Student: The target is the rRNA maturation RNase YbeY from the Parcubacteria group: MKVLVESLDARLDHLKPAVKKTAIKVAGFLKQKNVYLEVCLLPTRLMNKNVLSFPAPKGFPRPDIKGRWLGEIYLNPSYIKENGENLVFMLIHGFLHLLGYMHDKKSDRIKMQNKEKELLQFLRIKL

The starting nanobody, numbered sequentially along its chain, is: QVQLVESGGGLVQPGRSLRLSCAASGYGFDINLWAWYRQAPGKQRELVASIFADDNIYYADSVKGRFTISRDNGKNTVYLQMNSLKPEDTAVYYCNVRARNYWGQGTQVTVSS

Predicted structure:
């Protein structure tokens, strides 16, 4: 598992080690081997949302990447905090989207919520 | 290996329009976050506009209603249409792409009588 964590605001740099460590634990719990993930921490002015995730584009080889590129997760820690939300939960939510979890239908939403709950329990995070 | 080239700047009178372009080369894949920044002499670089791949758009208050960001993923290009230009818009304009902190060389926009 390789995770690149970037920050586009120096005030968010202090969050990078914890985000990286958490992403590695999440991948391990989900039995994801030989994967590459990119995470970007953004200020509200660049993204007025808590999280967005983008699966790796098909048909674009990345010879610089060893293993399977999952895609990108964009997190806004200030927005998350201001809205009473949890940064780790939003990372889990974005990660599950990259793995194809959905919440369009009720059955899909229940599956995703159950997996999120399992991961929060594994990480010992109370919401 | 990513190169960003801004173009479309120039010297114009107040009230006129310019269209900036930024092309990404060295990558052959989708860019999920485009941004335009500007820096006036002696000032900090400031965010002007951004667009995500799902068309979430942000504008700074100073440009809202006058500037429009758009993109063409087939050409790996982002645009900034700048209407009703004011002297306060005078700056070097930079494009930027996503988490890898890639920056262009900049293009000068000067709005002067």
């Amino acid at each position: 598992m390789k995770v690149l964590v970037e920050s586009l605001d120096a005030r968010l740099d202090h969050l990078k080690p914890a985000v990286k460590k958490t992403a590695i634990k999440v991948a391990g719990f989900l039995k994801q081997k030989n994967v590459y993930l990119e995470v970007c921490l953004l200020p509200t002015r660049l993204m007025n949302k808590n999280v967005l995730s983008f699966p790796a584009p098909k048909g674009f080889p990345r010879p610089d990447i060893k293993g399977r590129w999952l895609g990108e997760i964009y997190l806004n820690p200030s927005y998350i905090k201001e809205n009473g939300e949890n940064l780790v939960f939003m990372l889990i939510h974005g990660f599950l989207h990259l793995l194809g979890y959905m919440h369009d239908k009720k059955s899909d939403r229940i599956k995703m919520q159950n997996k999120e709950k399992e991961l929060l329990q594994f990480l010992r995070i109370k919401l | 290996q990513v190169q960003l080239v801004e173009s479309g700047g120039g010297l114009v009178q107040p009230g006129r329009s310019l269209r900036l372009s930024c092309a990404a080369s060295g990558y052959g894949f989708d860019i999920n976050l485009w941004a335009w920044y500007r820096q006036a002499p002696g000032k900090q670089r400031e965010l002007v506009a951004s667009i995500f791949a799902d068309d979430n758009i942000y504008y700074a208050d100073s440009v809202k209603g006058r500037f429009t960001i758009s993109r063409d993923n087939g050409k790996n290009t982002v645009y900034l249409q700048m209407n009703s230009l004011k002297p306060e818009d005078t700056a070097v304009y930079y494009c930027n792409v996503r988490a890898r902190n890639y920056w262009g060389q900049g293009t000068q926009v000067t709005v002067s009588s």

Tutor: All the structures and binding outcomes we discuss are computed predictions rather than measurements.

Student: What happens in the first step, S50Y+F52Q in CDR2?

Tutor: This variant is predicted to bind more weakly than the starting design, which stays as the parent. Neither settles reliably on the target, so contacts cannot explain the difference.

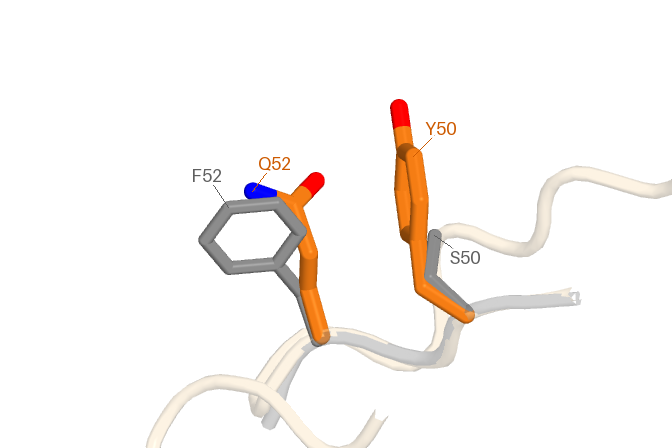
S50Y+F52Q, with old side chains gray and new ones orange; target residues, blue in these close-ups, are too distant to appear here. Only one of the repeated predictions is pictured each time, with dashes for its possible hydrogen bonds; only those that persist from model to model count as bonds in the text.

Student: How about F52W+R100W, putting tryptophans in CDR2 and CDR3?

Tutor: The predicted effect is negative, and the pair is dropped. The binder's placement remains uncertain, so I cannot say which bulky ring is responsible.

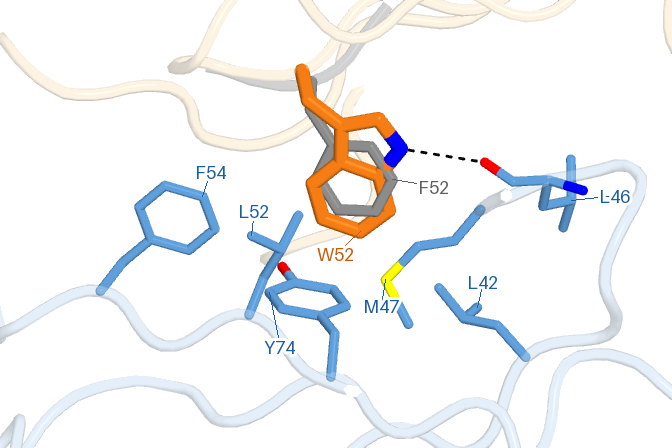
F52W with target residues Leu42, Met47, Leu52, Phe54 and Tyr74.

Student: And D54R+Y58P, both in CDR2?

Tutor: Predicted affinity decreases, so we keep the parent. One mutation reverses a charge and the other constrains the backbone, but there is still no dependable interface to interpret.

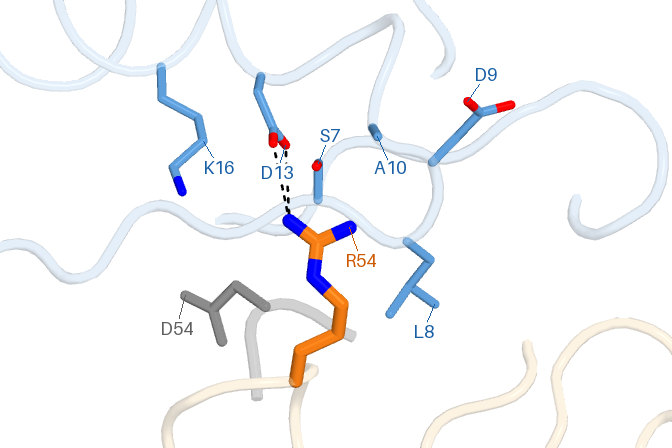
D54R with target residues Asp9, Asp13 and Lys16.

Student: What does N101R do in CDR3?

Tutor: Predicted affinity increases, and this becomes the parent. A defined pose now emerges, with the binder's Arg101 lying against target Glu6. A long, positive side chain plausibly suits this acidic strand, although no salt bridge is evident at this stage.

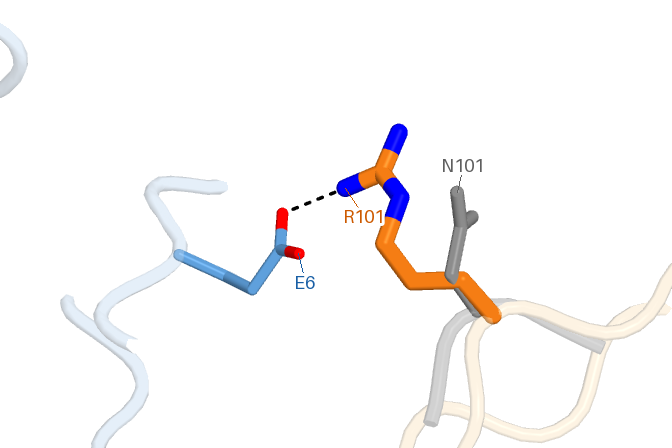
N101R with target residue Glu6.

Student: Next door, what about R100S?

Tutor: Predicted affinity is essentially unchanged, and the parent stays. The binder's Arg100 has no lasting contact, whereas serine hydrogen bonds to target Glu6. Binder Arg98 also gains contact with target Glu72, but binder Phe52 leaves target Leu42, so the changes may cancel.

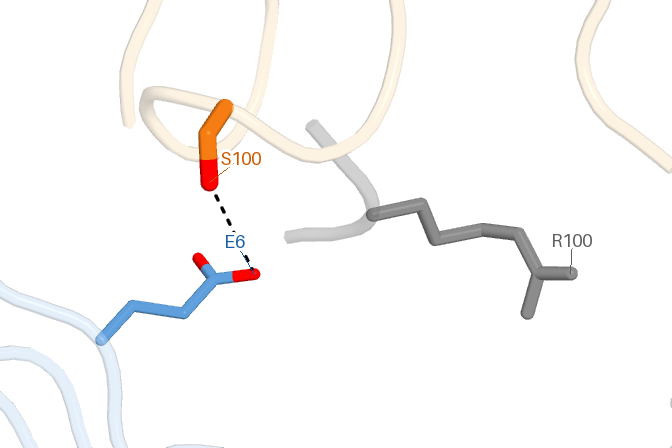
R100S with target residue Glu6.

Student: Y27F removes a hydroxyl from CDR1. Does that matter?

Tutor: The predicted effect is neutral, so it is not adopted. The binder's Tyr27 rests against target Phe60, while phenylalanine finds no stable partner. Binder Asp30 loses target Pro57, and binder Arg98 gains target Glu72. The hydroxyl seems dispensable in this parent.

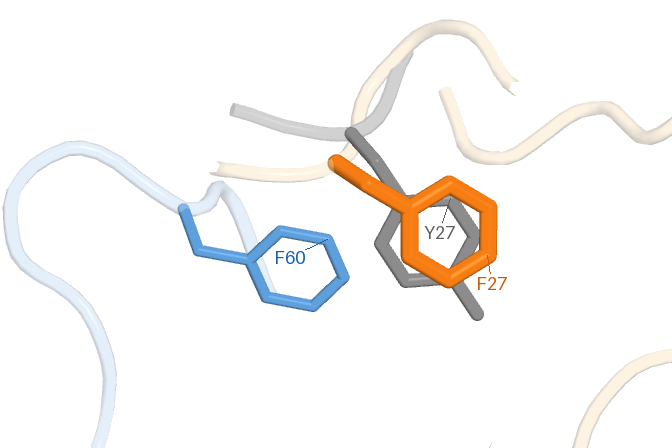
Y27F with target residue Phe60.

Student: What if CDR3 takes R100D?

Tutor: It is predicted to bind more weakly and is discarded. The binder's Arg100 holds no persistent contact, yet with aspartate the whole pose becomes uncertain. Since serine is tolerated, I suspect the added negative charge, which could repel target Glu6.

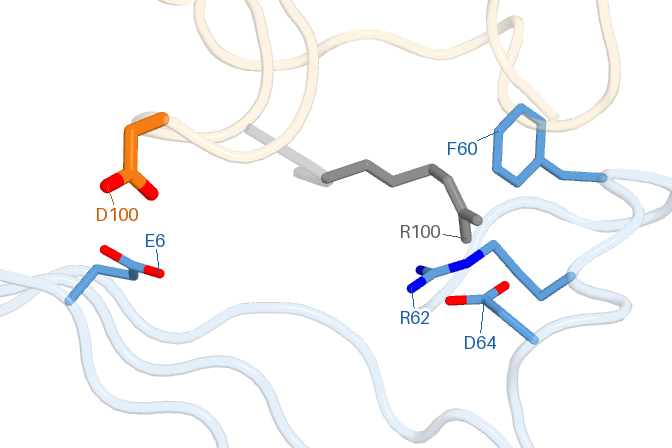
R100D with target residues Glu6, Phe60, Arg62 and Asp64.

Student: How does L33F in CDR1 fare?

Tutor: Predicted affinity is higher, making this the new parent. The binder's Leu33 touches target Tyr74, and phenylalanine keeps that contact while also reaching target Leu8. The broader ring probably covers this hydrophobic surface better, even though binder Tyr27 parts from target Phe60.

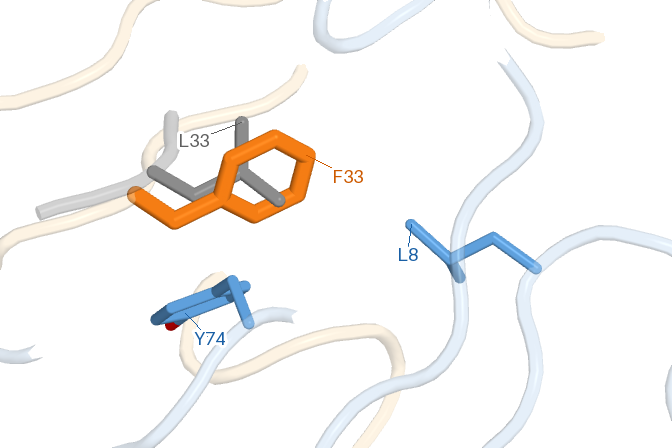
L33F with target residues Leu8 and Tyr74.

Student: And Y27R, in the same loop?

Tutor: Predicted affinity hardly moves, so tyrosine stays. The binder's Tyr27 now lies along target Arg62 and Pro63, whereas arginine only grazes target Phe60 and Pro61. A new contact between binder Arg98 and target Glu38 may compensate.

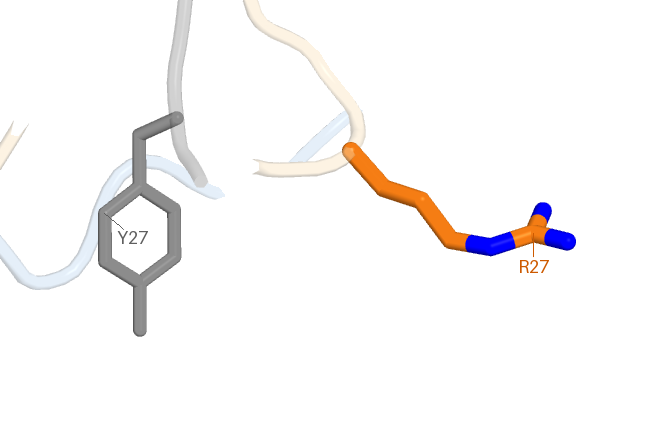
Y27R, with no target residue close enough to draw.

Student: What about its neighbor, with G28D?

Tutor: Predicted affinity is lower, and we retain glycine. The binder's Gly28 lightly brushes target Arg62, while aspartate skims target Pro57, Lys58 and Phe60. Binder Tyr27 loses target Pro63, binder Asn32 loses its hydrogen bond to target Glu72, and binder Asp54 loses its salt bridge to target Lys49. Glycine may allow a CDR1 shape that supports those interactions.

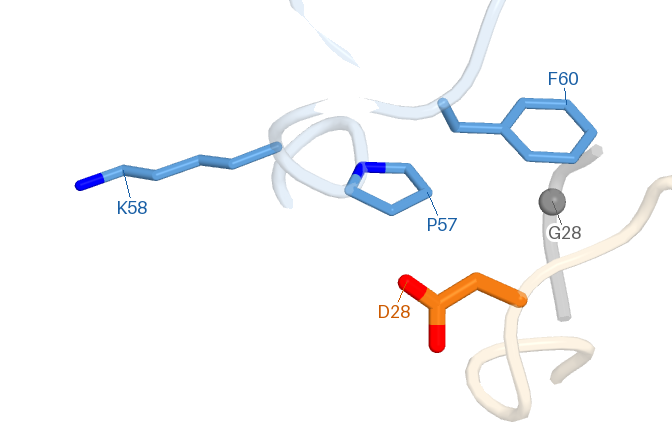
G28D with target residues Pro57, Lys58 and Phe60.

Student: F52Y adds a hydroxyl in CDR2. What follows?

Tutor: Predicted affinity decreases sharply, and the mutation is rejected. The binder's Phe52 nestles among target Leu42, Met47, Leu52, Phe54 and Tyr74, but with tyrosine no reliable pose remains. That largely hydrophobic pocket probably lacks either room or a hydrogen-bonding partner for the hydroxyl.

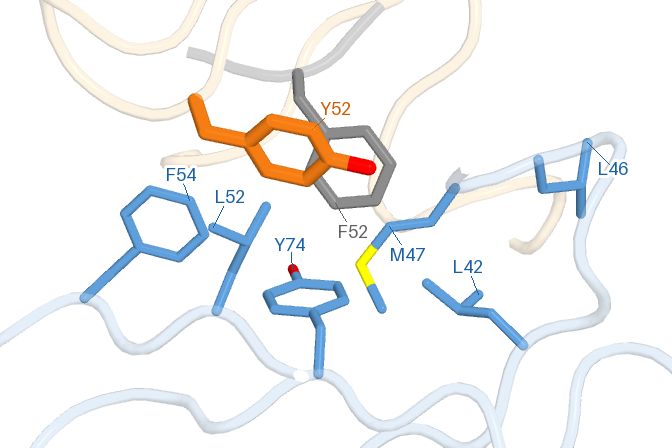
F52Y with target residues Leu42, Met47, Leu52, Phe54 and Tyr74.

Student: Then what about I31P+F52L, across CDR1 and CDR2?

Tutor: The pair is predicted to bind more tightly and is carried forward. The binder's new leucine keeps target Met47, Leu52, Phe54 and Tyr74, giving up Leu42. Binder Asn56 gains target Met47, while binder Asp54 loses its bridge to target Lys49. Neither isoleucine nor proline at binder position 31 holds a contact. Proline might stiffen the loop, or leucine might fit the pocket more comfortably, but their contributions cannot be separated.

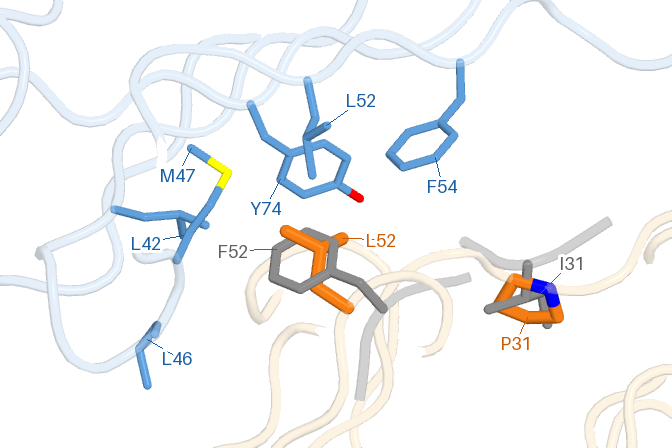
I31P+F52L with target residues Leu42, Met47, Leu52, Phe54 and Tyr74.

Student: What comes of A99G+R100L in CDR3?

Tutor: There is no real change in predicted affinity, so the parent stands. The binder's Ala99 touches target Leu8 and Cys40, while glycine only skims target Glu6. Binder Arg100 also meets target Leu8, but leucine has no settled contact. Binder Arg98 leaves target Trp69 and moves away from the like charge of target Arg62, so reduced repulsion may offset the lost packing.

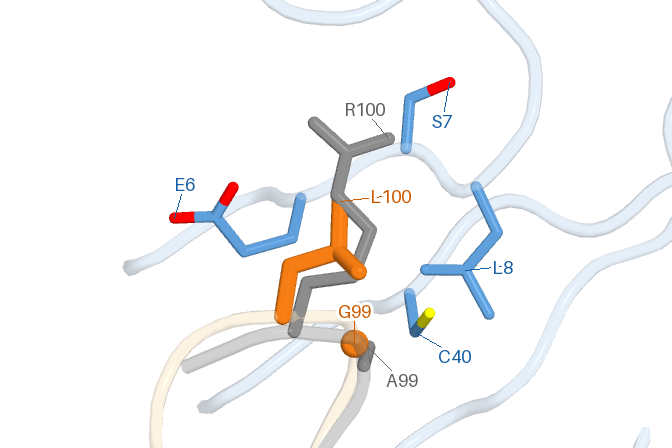
A99G+R100L with target residues Glu6, Ser7, Leu8 and Cys40.

Student: F29G+N56S shrinks side chains in CDR1 and CDR2. What is the result?

Tutor: The predicted effect is positive, and both join the parent. Binder position 29 trades packing against target Phe60 for a faint touch on Pro57, and position 56 trades target Met47 for a faint touch on Leu46. Binder Leu52 also loses target Leu52 and Phe54. However, binder Tyr27 now meets target Trp69 and hydrogen bonds to Glu72, and binder Asp54 regains its salt bridge with target Lys49. Either mutation, or both, may let the loops settle more favorably.

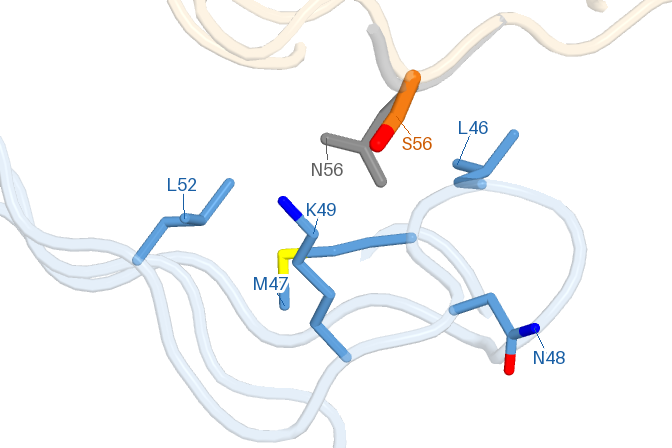
N56S with target residues Leu46, Met47, Lys49 and Leu52.

Student: And R98G+R100L, removing arginines from CDR3?

Tutor: Predicted affinity increases, and this is our new parent. The binder's Arg98 forms salt bridges with target Glu38 and Glu72 and leans on Trp69, but also sits near the positive target Arg62. Glycine gives up all of that. Binder Leu100 keeps arginine's contact with target Leu8 without its hydrogen bond to the target Ser7 backbone, and binder Arg101 gains a hydrogen bond to target Tyr36. Relieved repulsion and a repositioned Arg101 may outweigh the losses, though neither mutation is tested alone.

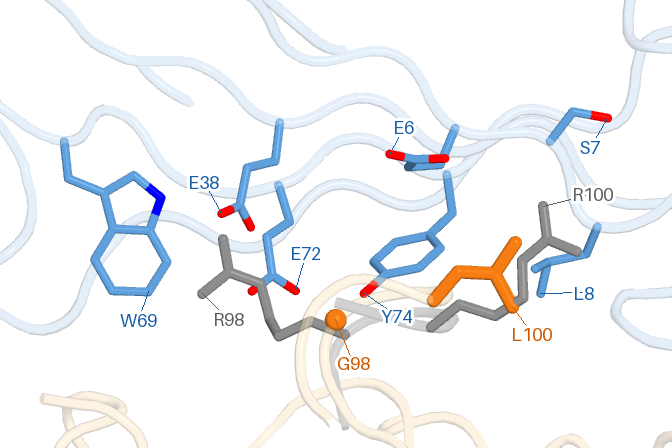
R98G+R100L with target residues Ser7, Leu8, Glu38, Trp69 and Glu72.

Student: What does S50M do in CDR2?

Tutor: The variant is predicted to bind more weakly, so serine stays. The binder's Ser50 only grazes target Leu46, and methionine makes fuller contact, but the pose shifts. Binder Val2 gains target Phe60 and Pro61, and binder Tyr27 gains Pro61 while leaving Trp69. The backbone hydrogen bonds from binder Gly26 and Tyr27 to target Arg62 disappear. Extra bulk here seems to cost CDR1 its anchoring.

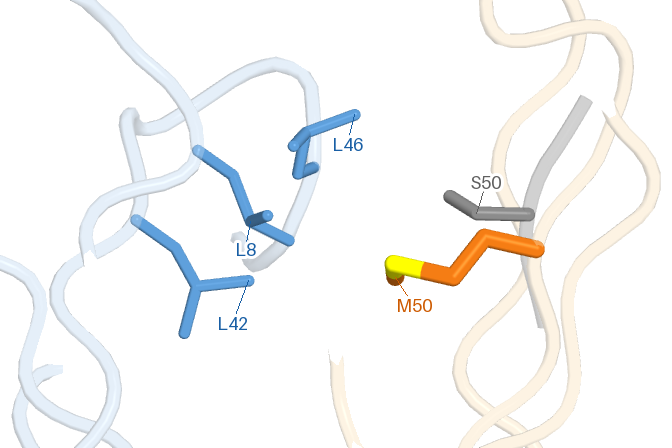
S50M with target residues Leu8, Leu42 and Leu46.

Student: How about a larger ring in CDR1, with Y27W?

Tutor: Predicted affinity stays about level, and the parent is kept. Like the binder's Tyr27, tryptophan contacts target Trp69 and bonds through its backbone to target Arg62, but it touches target Glu72 without the hydrogen bond. Binder Arg101 gains a salt bridge to that glutamate and loses its bond to target Tyr36, while binder Phe33 loses target Leu46. It looks like an even exchange.

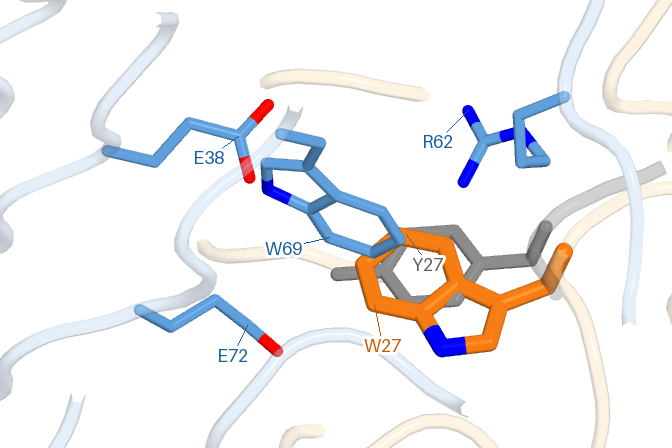
Y27W with target residues Glu38, Arg62, Trp69 and Glu72.

Student: What about N32D+Y102N, in CDR1 and CDR3?

Tutor: Predicted affinity is far lower, so both are discarded. In the parent, binder Asn32 rests on target Phe54 and hydrogen bonds to Glu72, while binder Tyr102 hydrogen bonds to target Arg62. The variant has no trustworthy pose. Aspartate could repel that glutamate, and asparagine may be too short to reach the arginine, but either could dominate.

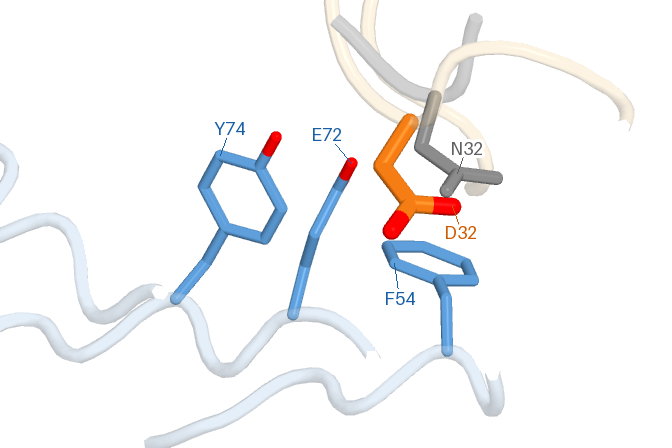
N32D with target residues Phe54, Glu72 and Tyr74.

Student: And G26N+Y58L, in CDR1 and CDR2?

Tutor: The predicted effect is strongly negative, and the parent is retained. The binder's Gly26 bonds through its backbone to target Arg62, whereas asparagine merely brushes target Phe60. Leucine at binder position 58 keeps tyrosine's contacts with target Arg45 and Leu46, but binder Phe33 loses Leu46. The missing backbone bond is a plausible cause, though the smaller residue at 58 may also contribute.

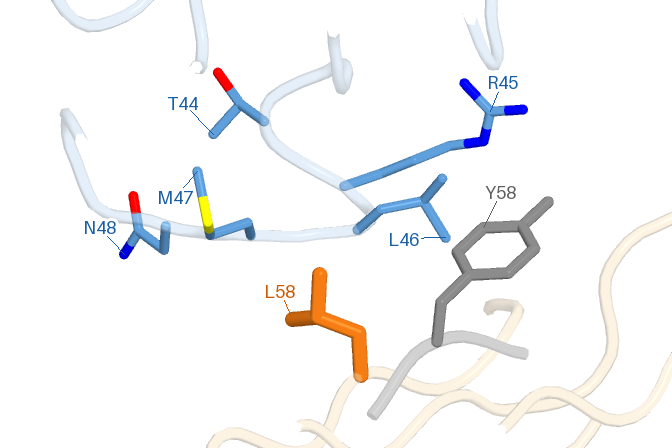
Y58L with target residues Thr44, Arg45, Leu46 and Met47.

Student: Which design comes out best overall?

Tutor: The one carrying F29G+I31P+L33F+F52L+N56S+R98G+R100L+N101R. It is predicted to bind far more tightly than the start, with a confidently modelled interface. Its sequence is: QVQLVESGGGLVQPGRSLRLSCAASGYGGDPNFWAWYRQAPGKQRELVASILADDSIYYADSVKGRFTISRDNGKNTVYLQMNSLKPEDTAVYYCNVGALRYWGQGTQVTVSS

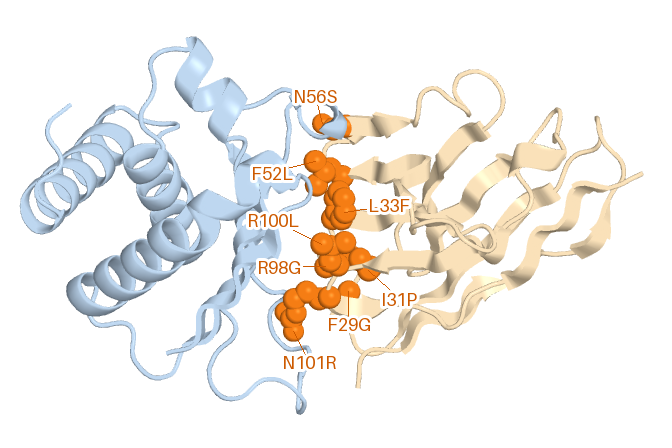
The final complex, with the target pale blue, the binder pale orange and side chains that differ from the start as orange spheres.

Student: So what does this target want from a binder?

Tutor: The predictions favor a hydrophobic center. Binder Phe33 spans target Leu8, Leu46 and Tyr74, and binder Leu52 meets target Met47 and Tyr74. Around them, the binder's Ala53 covers target Phe54, its Ala99 covers target Cys40, and its Leu100 covers target Leu8. Binder Tyr58 and framework Leu47 lie against the target helix at Leu46.

They also favor well-placed polar groups. Binder Arg101 lies against target Leu4, forms a salt bridge with Glu38 and hydrogen bonds to Tyr36, while binder Asp54 pairs with target Lys49. Binder Asn32 and Tyr27 hydrogen bond to target Glu72, although position 27 tolerates substitution. Target Arg62 is held by binder Tyr102 and the backbone of binder Gly26 and Tyr27.

On the binder, the predictions argue against tyrosine at 52, aspartate at 28 or 100, and added bulk at 50. From paired mutations, they more tentatively favor keeping Gly26, Asn32, Tyr58 and Tyr102, and having small residues at 29, 56 and 98. Above all, they favor side chains that let the loops sit well together, even at the cost of an attractive local contact.